Editing a nanobody against an HxlR family transcriptional regulator

The starting design was a nanobody (VHH) modelled against an HxlR family transcriptional regulator from Bacilli. All structures and binding effects described here were predicted, and none was measured.

Target sequence: MEETPSCRVETALEILTGKWKPSILLELITHDTLRFSELKRNLPNITQKMLTAQLRELELNDIVHREIYQVVPPRVEYSLTDYGKTLIPVLNAINAWGEKHVEHLAQKDMLQDTTPTLASSTSDSF

Starting design: ELQLVESGGGLVQAGGSLTVSCAASGFDISLNSVGWSRQAPGKERELVAAITPFGDTKYADTVKGRFTISRDNAKNTLYLQMNSLKPEDTAMYYCAKIKSLDRREVAYWGQGTQVTVSG

The predicted pose of the binder on its target:
């Protein structure tokens, strides 16, 4: 599919959206290097087929690196590439905005609850 | 080329404080887990403090509450503030680029700075 070059936000979101990709990336940022089984354990309810597909897509986009160590039995580990690490400030900014948004909605709901509740519960309701 | 250059070591009396620092080049400390290991005479190196890209910190039980890791991302510099120092803290202190935080695996070490706690 050929995309127009006029907006790259959609390009970035195609990589970052979905149920599992953000969580996979956050696990690799937090833990550095993880085995497949560790990723699956840390992501409740992901199937092995889904995790495999997600990791393969991230590897094809040069975001995740898969390393096979020559030991017995072979050890396979996943980590962010140097290129993939350039997403860290992006994800940090998204997380920071999300935290402020949750706080914003909670304060909006508190002000609404305070105002209508006081009016409905008091003798000074208009 | 990756380089980790530690400084700030020295002699300090028991109960005292000292800050060691590490100037990093060749990689961005804000994008990597980084930390401090130490090697006391006759002992193996142990990771004593680490900080993740999102700023989460971890400490060995032997230093928790006394040591504080921090970084200045603009200067690409890592710090370890050591308070309430004990003679058993005497060691060579190494700045570390971490490969696996959960396994305490280090990808690259600096040359180290000596901390000696007398008393």
């Amino acid at each position: 599919m050929e995309e127009t070059p006029s907006c790259r936000v959609e390009t970035a979101l195609e990589i970052l959206t979905g149920k599992w990709k953000p969580s996979i990336l956050l696990e690799l940022i937090t833990h550095d290097t993880l085995r497949f089984s560790e990723l699956k354990r840390n992501l409740p309810n992901i199937t092995q087929k889904m995790l495999t597909a997600q990791l393969r897509e991230l590897e094809l986009n040069d975001i995740v690196h898969r390393e096979i160590y020559q030991v017995v039995p072979p050890r396979v580990e996943y980590s962010l590439t140097d290129y993939g690490k350039t997403l860290i400030p992006v994800l940090n900014a998204i997380n920071a905005w999300g935290e402020k948004h949750v706080e914003h909605l909670a304060q909006k709901d508190m002000l609404q609850d305070t105002t209508p509740t006081l009016a409905s519960s008091t003798s000074d309701s208009f | 080329e990756l380089q980790l250059v530690e400084s700030g070591g020295g002699l300090v009396q028991a109960g005292g404080s000292l800050t060691v620092s590490c100037a990093a080049s060749g990689f961005d400390i804000s994008l990597n887990s980084v930390g401090w290991s130490r090697q006391a005479p006759g002992k193996e190196r142990e990771l004593v403090a680490a900080i993740t890209p999102f700023g989460d910190t971890k400490y060995a039980d032997t230093v928790k509450g006394r040591f504080t890791i921090s970084r200045d991302n603009a200067k690409n510099t890592l710090y370890l503030q050591m308070n309430s120092l004990k003679p058993e803290d005497t060691a060579m202190y190494y700045c570390a680029k971490i490969k696996s935080l959960d396994r305490r695996e280090v990808a690259y070490w600096g040359q180290g700075t000596q901390v000696t706690v007398s008393g």

Residues are numbered sequentially along each chain, not by an antibody scheme. In CDR2, P53 and F54 rested on a hydrophobic patch on the target's helices: both touched target I29 and I88, and F54 also reached target L26 and N92. In CDR1, L31 lay against target K85 and I88, while N32 and S33 hydrogen bonded to target K85 and D32, respectively.

CDR3 followed a polar target loop. K99 hydrogen bonded to target Y69 and, through its backbone, to target T33. The L101 backbone bonded to target D32, and D102 to target H31. R103 formed a salt bridge with target E38 but pressed against the positive target R35, and E105 sat near the negative target E77.

Step 1 was F54->V/S100->N/R103->Y, and predicted affinity was lower than for the starting design. V54 only grazed the patch that phenylalanine had covered. N100 gained a hydrogen bond to target H31, while Y103 traded the salt bridge with target E38 for packing there and a bond to target R41. The binder shifted, and K99 lost its bonds to target T33 and Y69. Thinner packing and the missing salt bridge were both plausible causes.

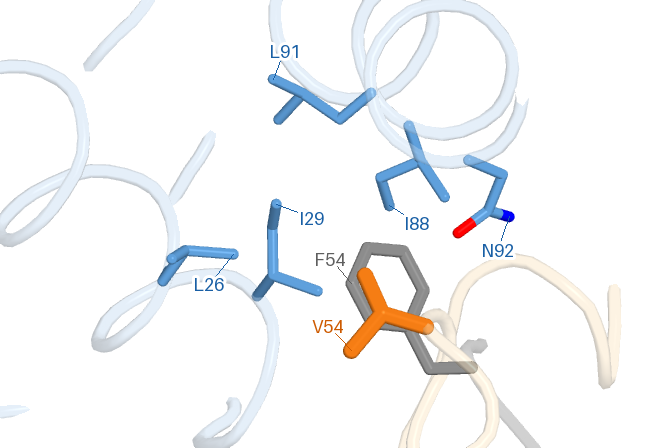
F54->V near target L26, I29, I88, L91 and N92, with the old side chain gray, the new one orange and target residues blue. The close-ups each come from a single predicted structure, whose polar contacts are dashed; some don't hold up in repeat predictions, and the text doesn't count them.

Step 2, L31->M/F54->I/K99->N, gave far lower predicted affinity. The variant could not be placed reliably, so its contacts were unknown. The edits had altered two residues resting on target I88 and shortened the side chain that reached target Y69; any of them might have mattered.

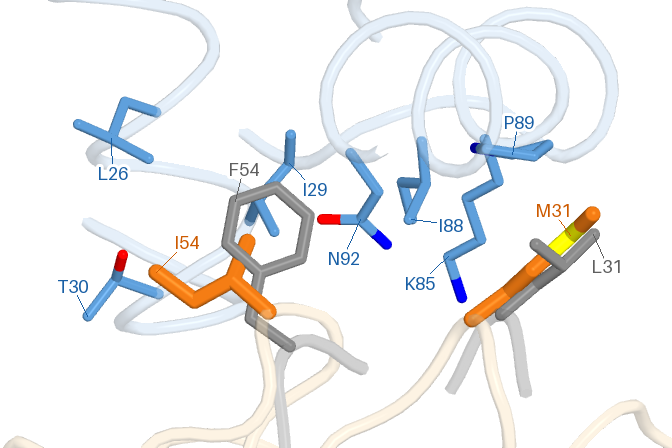
F54->I and L31->M near target L26, I29, K85, I88 and N92.

With F54->I/S100->H/D102->S in step 3, predicted affinity was lower. Again no dependable pose emerged. Isoleucine branches close to the backbone and may have fitted the helical patch poorly, but the variant also replaced the aspartate bonded to target H31 and added bulk beside the target loop.

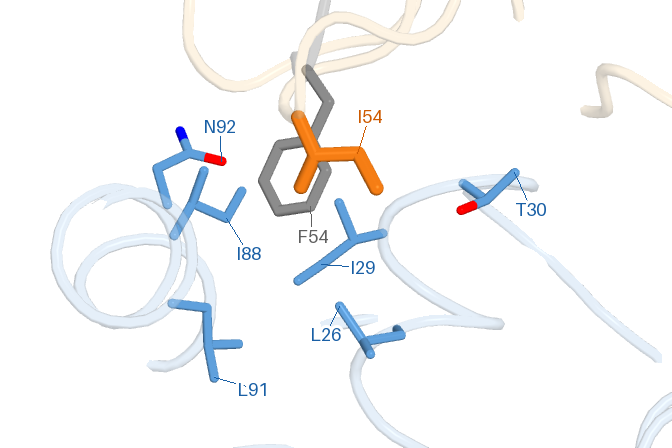
F54->I among target L26, I29, I88, L91 and N92.

Step 4 tried T52->V/P53->L/D102->T, and predicted affinity came out far lower, with the binding geometry unresolved. T52 had only brushed target T30, whereas P53 had sat on target I29 and I88. Proline also restricts the backbone, so replacing it could have loosened CDR2, though that edit was not isolated.

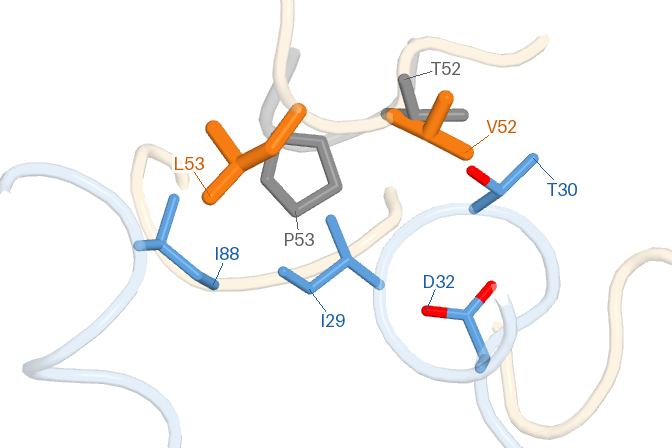
P53->L and T52->V beside target I29, T30, D32 and I88.

Step 5, F54->M alone, left predicted affinity about the same. Methionine kept the packing on target L26, I29 and N92 and touched target L91 in place of I88. A long, flexible hydrophobic chain apparently could stand in for the ring. The edit was not carried forward.

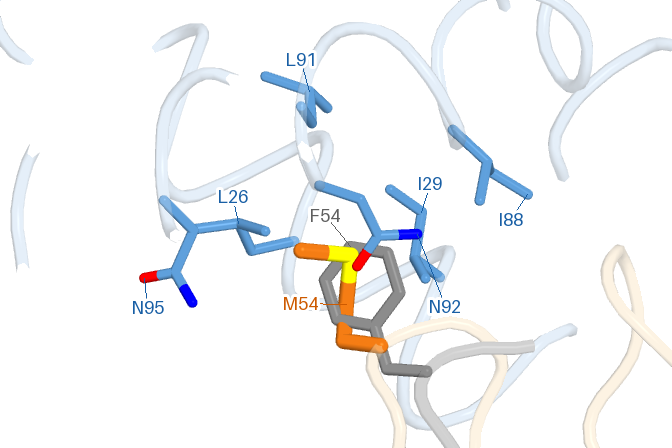
F54->M with target L26, I29, I88, L91, N92 and N95.

After K99->R in step 6, predicted affinity was essentially unchanged. Arginine retained the bonds to target T33 and Y69, adding a backbone pairing with the former and a salt bridge to target E77. Meanwhile binder D102 lost its bond to target H31 and sat near the like charge of target E38, which may have offset the gains. The starting design remained the best design so far.

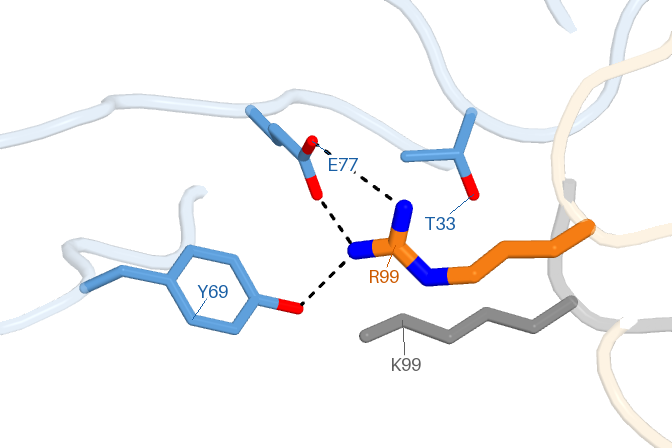
K99->R beside target T33, Y69 and E77.

Step 7 introduced N32->Y/F54->Y/L101->Y. Predicted affinity was far lower, and no trustworthy pose was found. The original residues had contacted target K85, the helical patch and target D32, respectively. Larger side chains in all three CDRs may have crowded the interface.

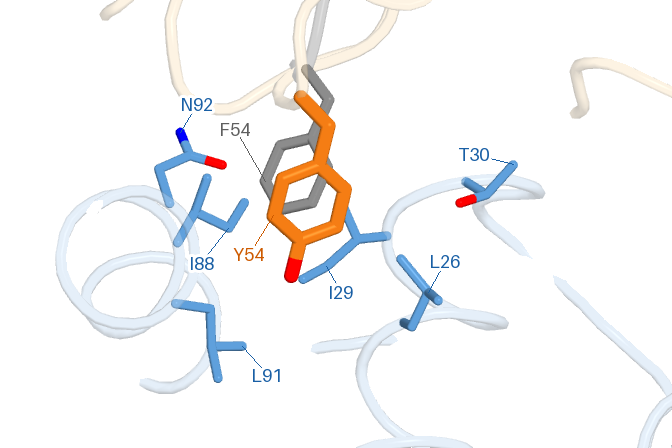
F54->Y near target L26, I29, I88, L91 and N92.

The single edit R103->L in step 8 lowered predicted affinity and left the pose uncertain. Leucine removed the positive charge beside target R35, but it could not form a salt bridge with target E38. That polar contact seemed to be worth more than relief from the repulsion.

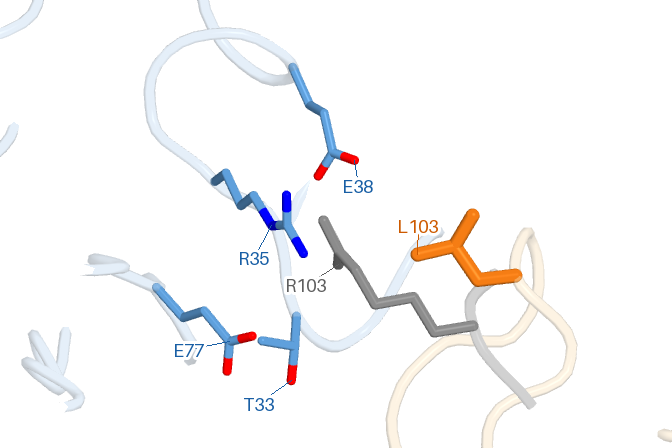
R103->L with target T33, R35, E38 and E77.

For step 9, S33->W/S100->G/D102->T, predicted affinity was far lower. Without a reliable pose, the cause stayed open. Tryptophan may have been too large where serine had bonded to target D32, and glycine may have made CDR3 more flexible.

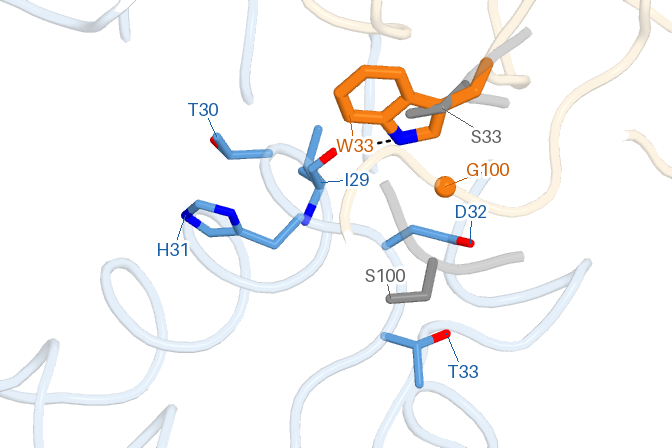
S33->W and S100->G along target I29 through T33.

Step 10 was D102->L, and predicted affinity was higher. Aspartate had bonded to target H31; leucine instead lay against target L34 and E38. Binder K99 also gained packing on target T33, and binder R103 on target E38. The position appeared to suit a nonpolar side chain that could cover a target leucine without bringing negative charge near a glutamate. This became the best design so far.

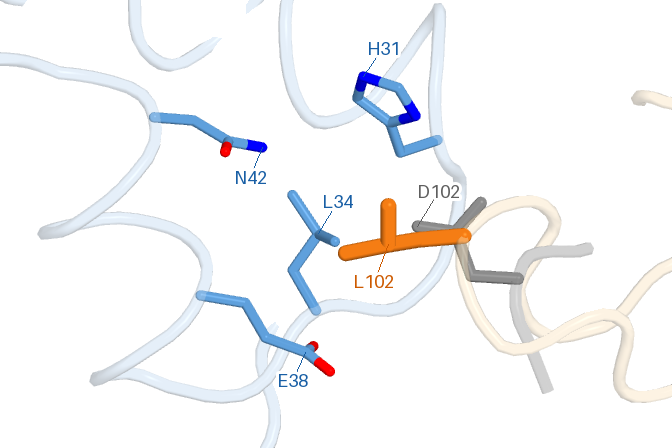
D102->L beside target H31, L34, E38 and N42.

Step 11 added N32->F/S33->K/A50->Y to the L102 design, giving far lower predicted affinity and no dependable placement. N32 and S33 had hydrogen bonded to target K85 and D32, and A50 had touched F126 at the target's C-terminus. All three replacements were larger, so crowding was a possible explanation.

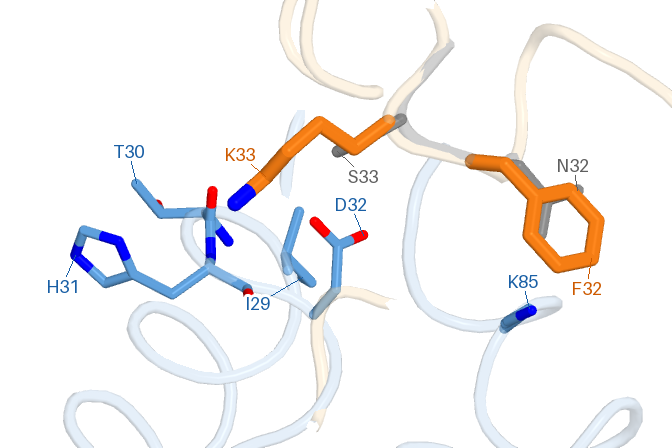
S33->K and N32->F, laid onto the earlier design's pose, near target I29 through D32 and K85.

In step 12, T52->N/K99->H/R103->H left predicted affinity about level. N52 gained a hydrogen bond to the backbone of target T30. The histidines replaced salt bridges with hydrogen bonds, H99 to target E77 and H103 to target E38, and H99 still rested on target T33. Gains and losses may have balanced, and the edits were not kept.

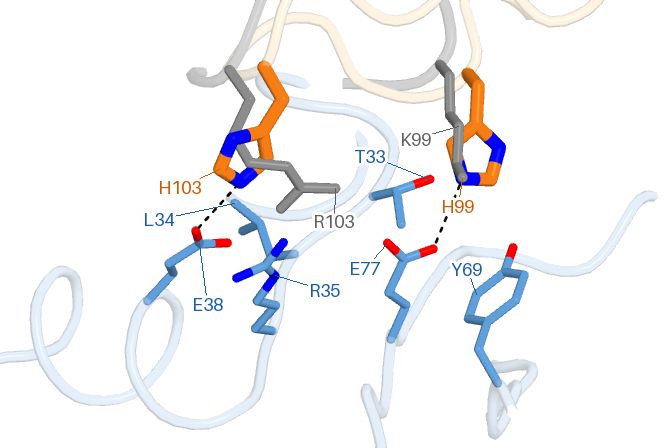
K99->H and R103->H near target T33, R35, E38, Y69 and E77.

Step 13, K58->L/L102->I/E105->T, brought lower predicted affinity. Position 58 lost its packing on target F126, and T105 made no lasting contact. I102 still touched target L34 but exchanged target E38 for H31, while neighbouring binder L101 lost its backbone bond to target D32. Side-chain shape at 102 may have mattered, although the other edits could equally have contributed.

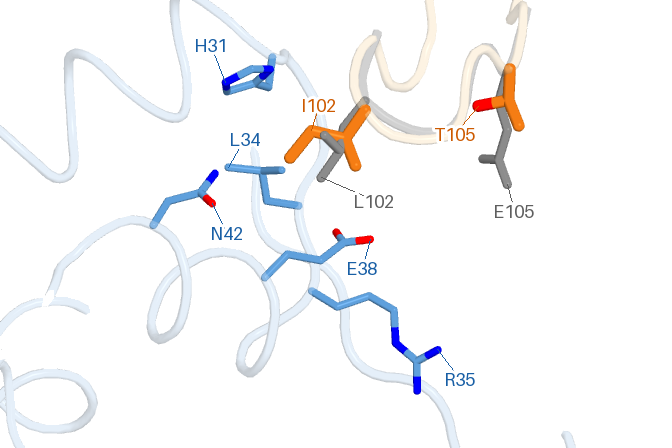
L102->I and E105->T with target H31, L34, R35, E38 and N42.

With K99->F in step 14, predicted affinity was higher. Phenylalanine preserved the backbone bonds and packing with target T33, but gave up the hydrogen bond to target Y69 and the salt bridge that lysine had by then formed with target E77. No new contact explained the gain; the ring may simply have covered the threonine better. The best design so far now carried F99 and L102.

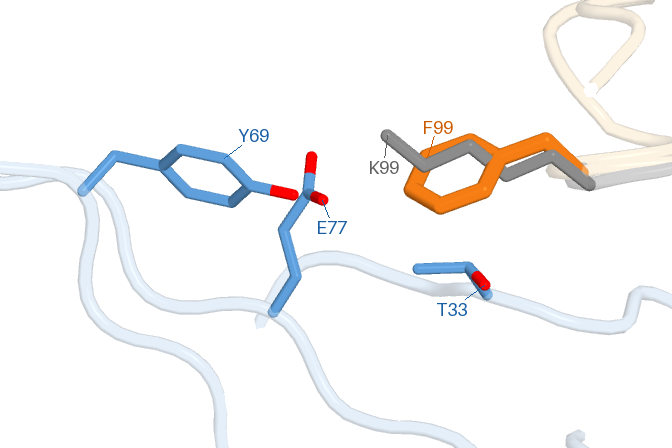
K99->F beside target T33, Y69 and E77.

Step 15 tried S33->T/Y59->K/R104->Y, for which predicted affinity was lower. The new threonine kept serine's bond to target D32. Position 59, however, lost its backbone pairing with target D124 and F126, and position 104 no longer touched target F126. Binder A50 and K64 also lost contacts with this tail, so its release was a plausible cause.

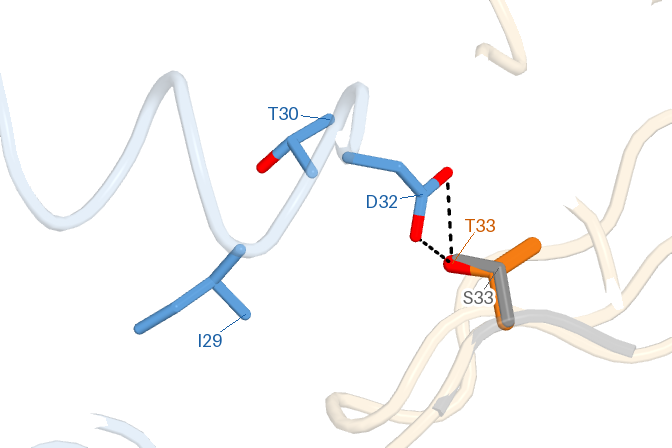
Binder S33->T near target I29, T30 and D32.

Y59->F/S100->F/L101->I, in step 16, made predicted affinity far lower, and the complex could not be modelled with confidence. S100 had bonded to the backbone of target T33, the L101 backbone to target H31 and D32, and Y59 to the target's tail. Extra bulk and altered branching may have disturbed the close fit of CDR3 along the loop.

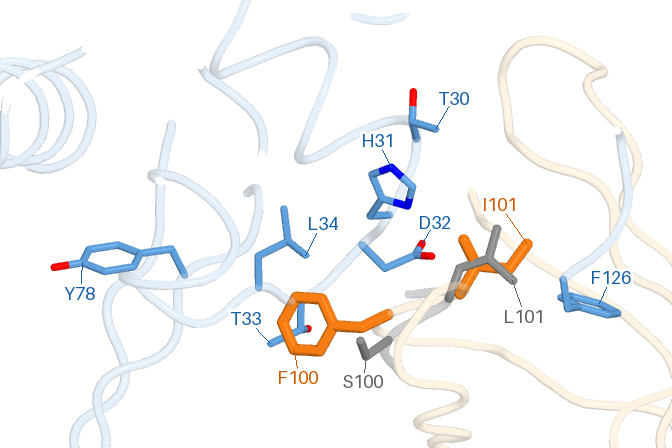
L101->I and S100->F, laid onto the earlier design's pose, near target T30 through L34, Y78 and F126.

Step 17 was F99->V alone. Predicted affinity was far lower. Valine kept the backbone bonds to target T33 but no longer packed against it. Binder S100 also lost its packing there, as did L102 on target H31 and K58 on target D124. Hydrophobicity alone was evidently insufficient at 99, where the side chain seemed to need more reach.

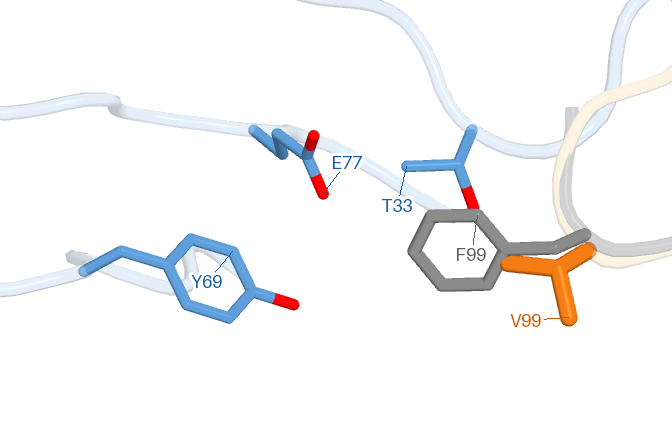
F99->V beside target T33, Y69 and E77.

Step 18 combined F54->M/F99->R/S100->N, and predicted affinity was higher than for the F99 and L102 design. M54 kept the helical contacts except target I88. R99 held on to target T33 while restoring the bond to target Y69 and the salt bridge to target E77. N100 kept the bond to the target T33 backbone and added one to target E38. Elsewhere, the P53 backbone bonded to target N92 and S33 switched to target T30, while the bonds to target D32 and the R103 salt bridge to target E77 were lost. M54 and R99 had each been neutral in the starting design, but the background now differed, so no single edit could take the credit. All three were kept.

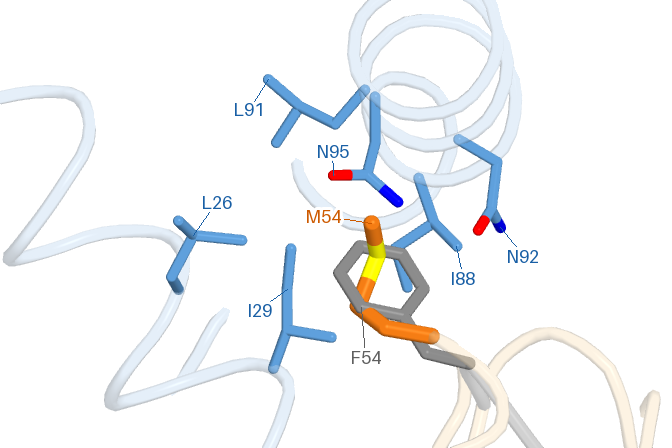
F54->M among target L26, I29, I88, L91, N92 and N95.

The design from step 18 was the best overall. It differed from the start by F54->M/K99->R/S100->N/D102->L, with far higher predicted affinity and a confidently modelled interface.

Final design: ELQLVESGGGLVQAGGSLTVSCAASGFDISLNSVGWSRQAPGKERELVAAITPMGDTKYADTVKGRFTISRDNAKNTLYLQMNSLKPEDTAMYYCAKIRNLLRREVAYWGQGTQVTVSG

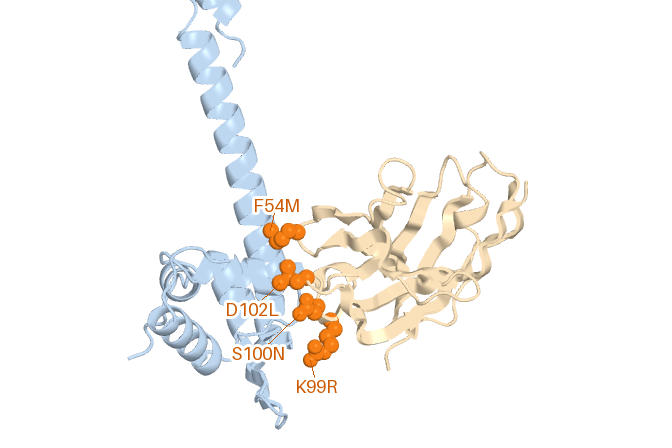
The whole final complex, with the target pale blue, the binder pale orange and side chains that differ from the start as orange spheres.

On the target's helices, the predictions favored hydrophobic cover from binder L31, P53 and either methionine or phenylalanine at 54, with small polar residues at 32 and 33 supplying hydrogen bonds nearby. Along the target loop, they favored a CDR3 whose backbone paired with target H31 and T33. Binder position 99 did best with a side chain long enough to lie on target T33, such as phenylalanine or arginine, and 100 with serine or asparagine. Leucine at 102, against target L34 and E38, improved predicted affinity by itself. At 103, the favored residues kept a polar contact with target E38, as arginine and histidine did.

The predictions argued most directly against valine at 99, leucine at 103 and keeping aspartate at 102. They also disfavored variants with valine, isoleucine or tyrosine at 54, leucine in place of P53, or bulky residues at 32, 33 or 100, although those cautions were less certain because each came from combined edits.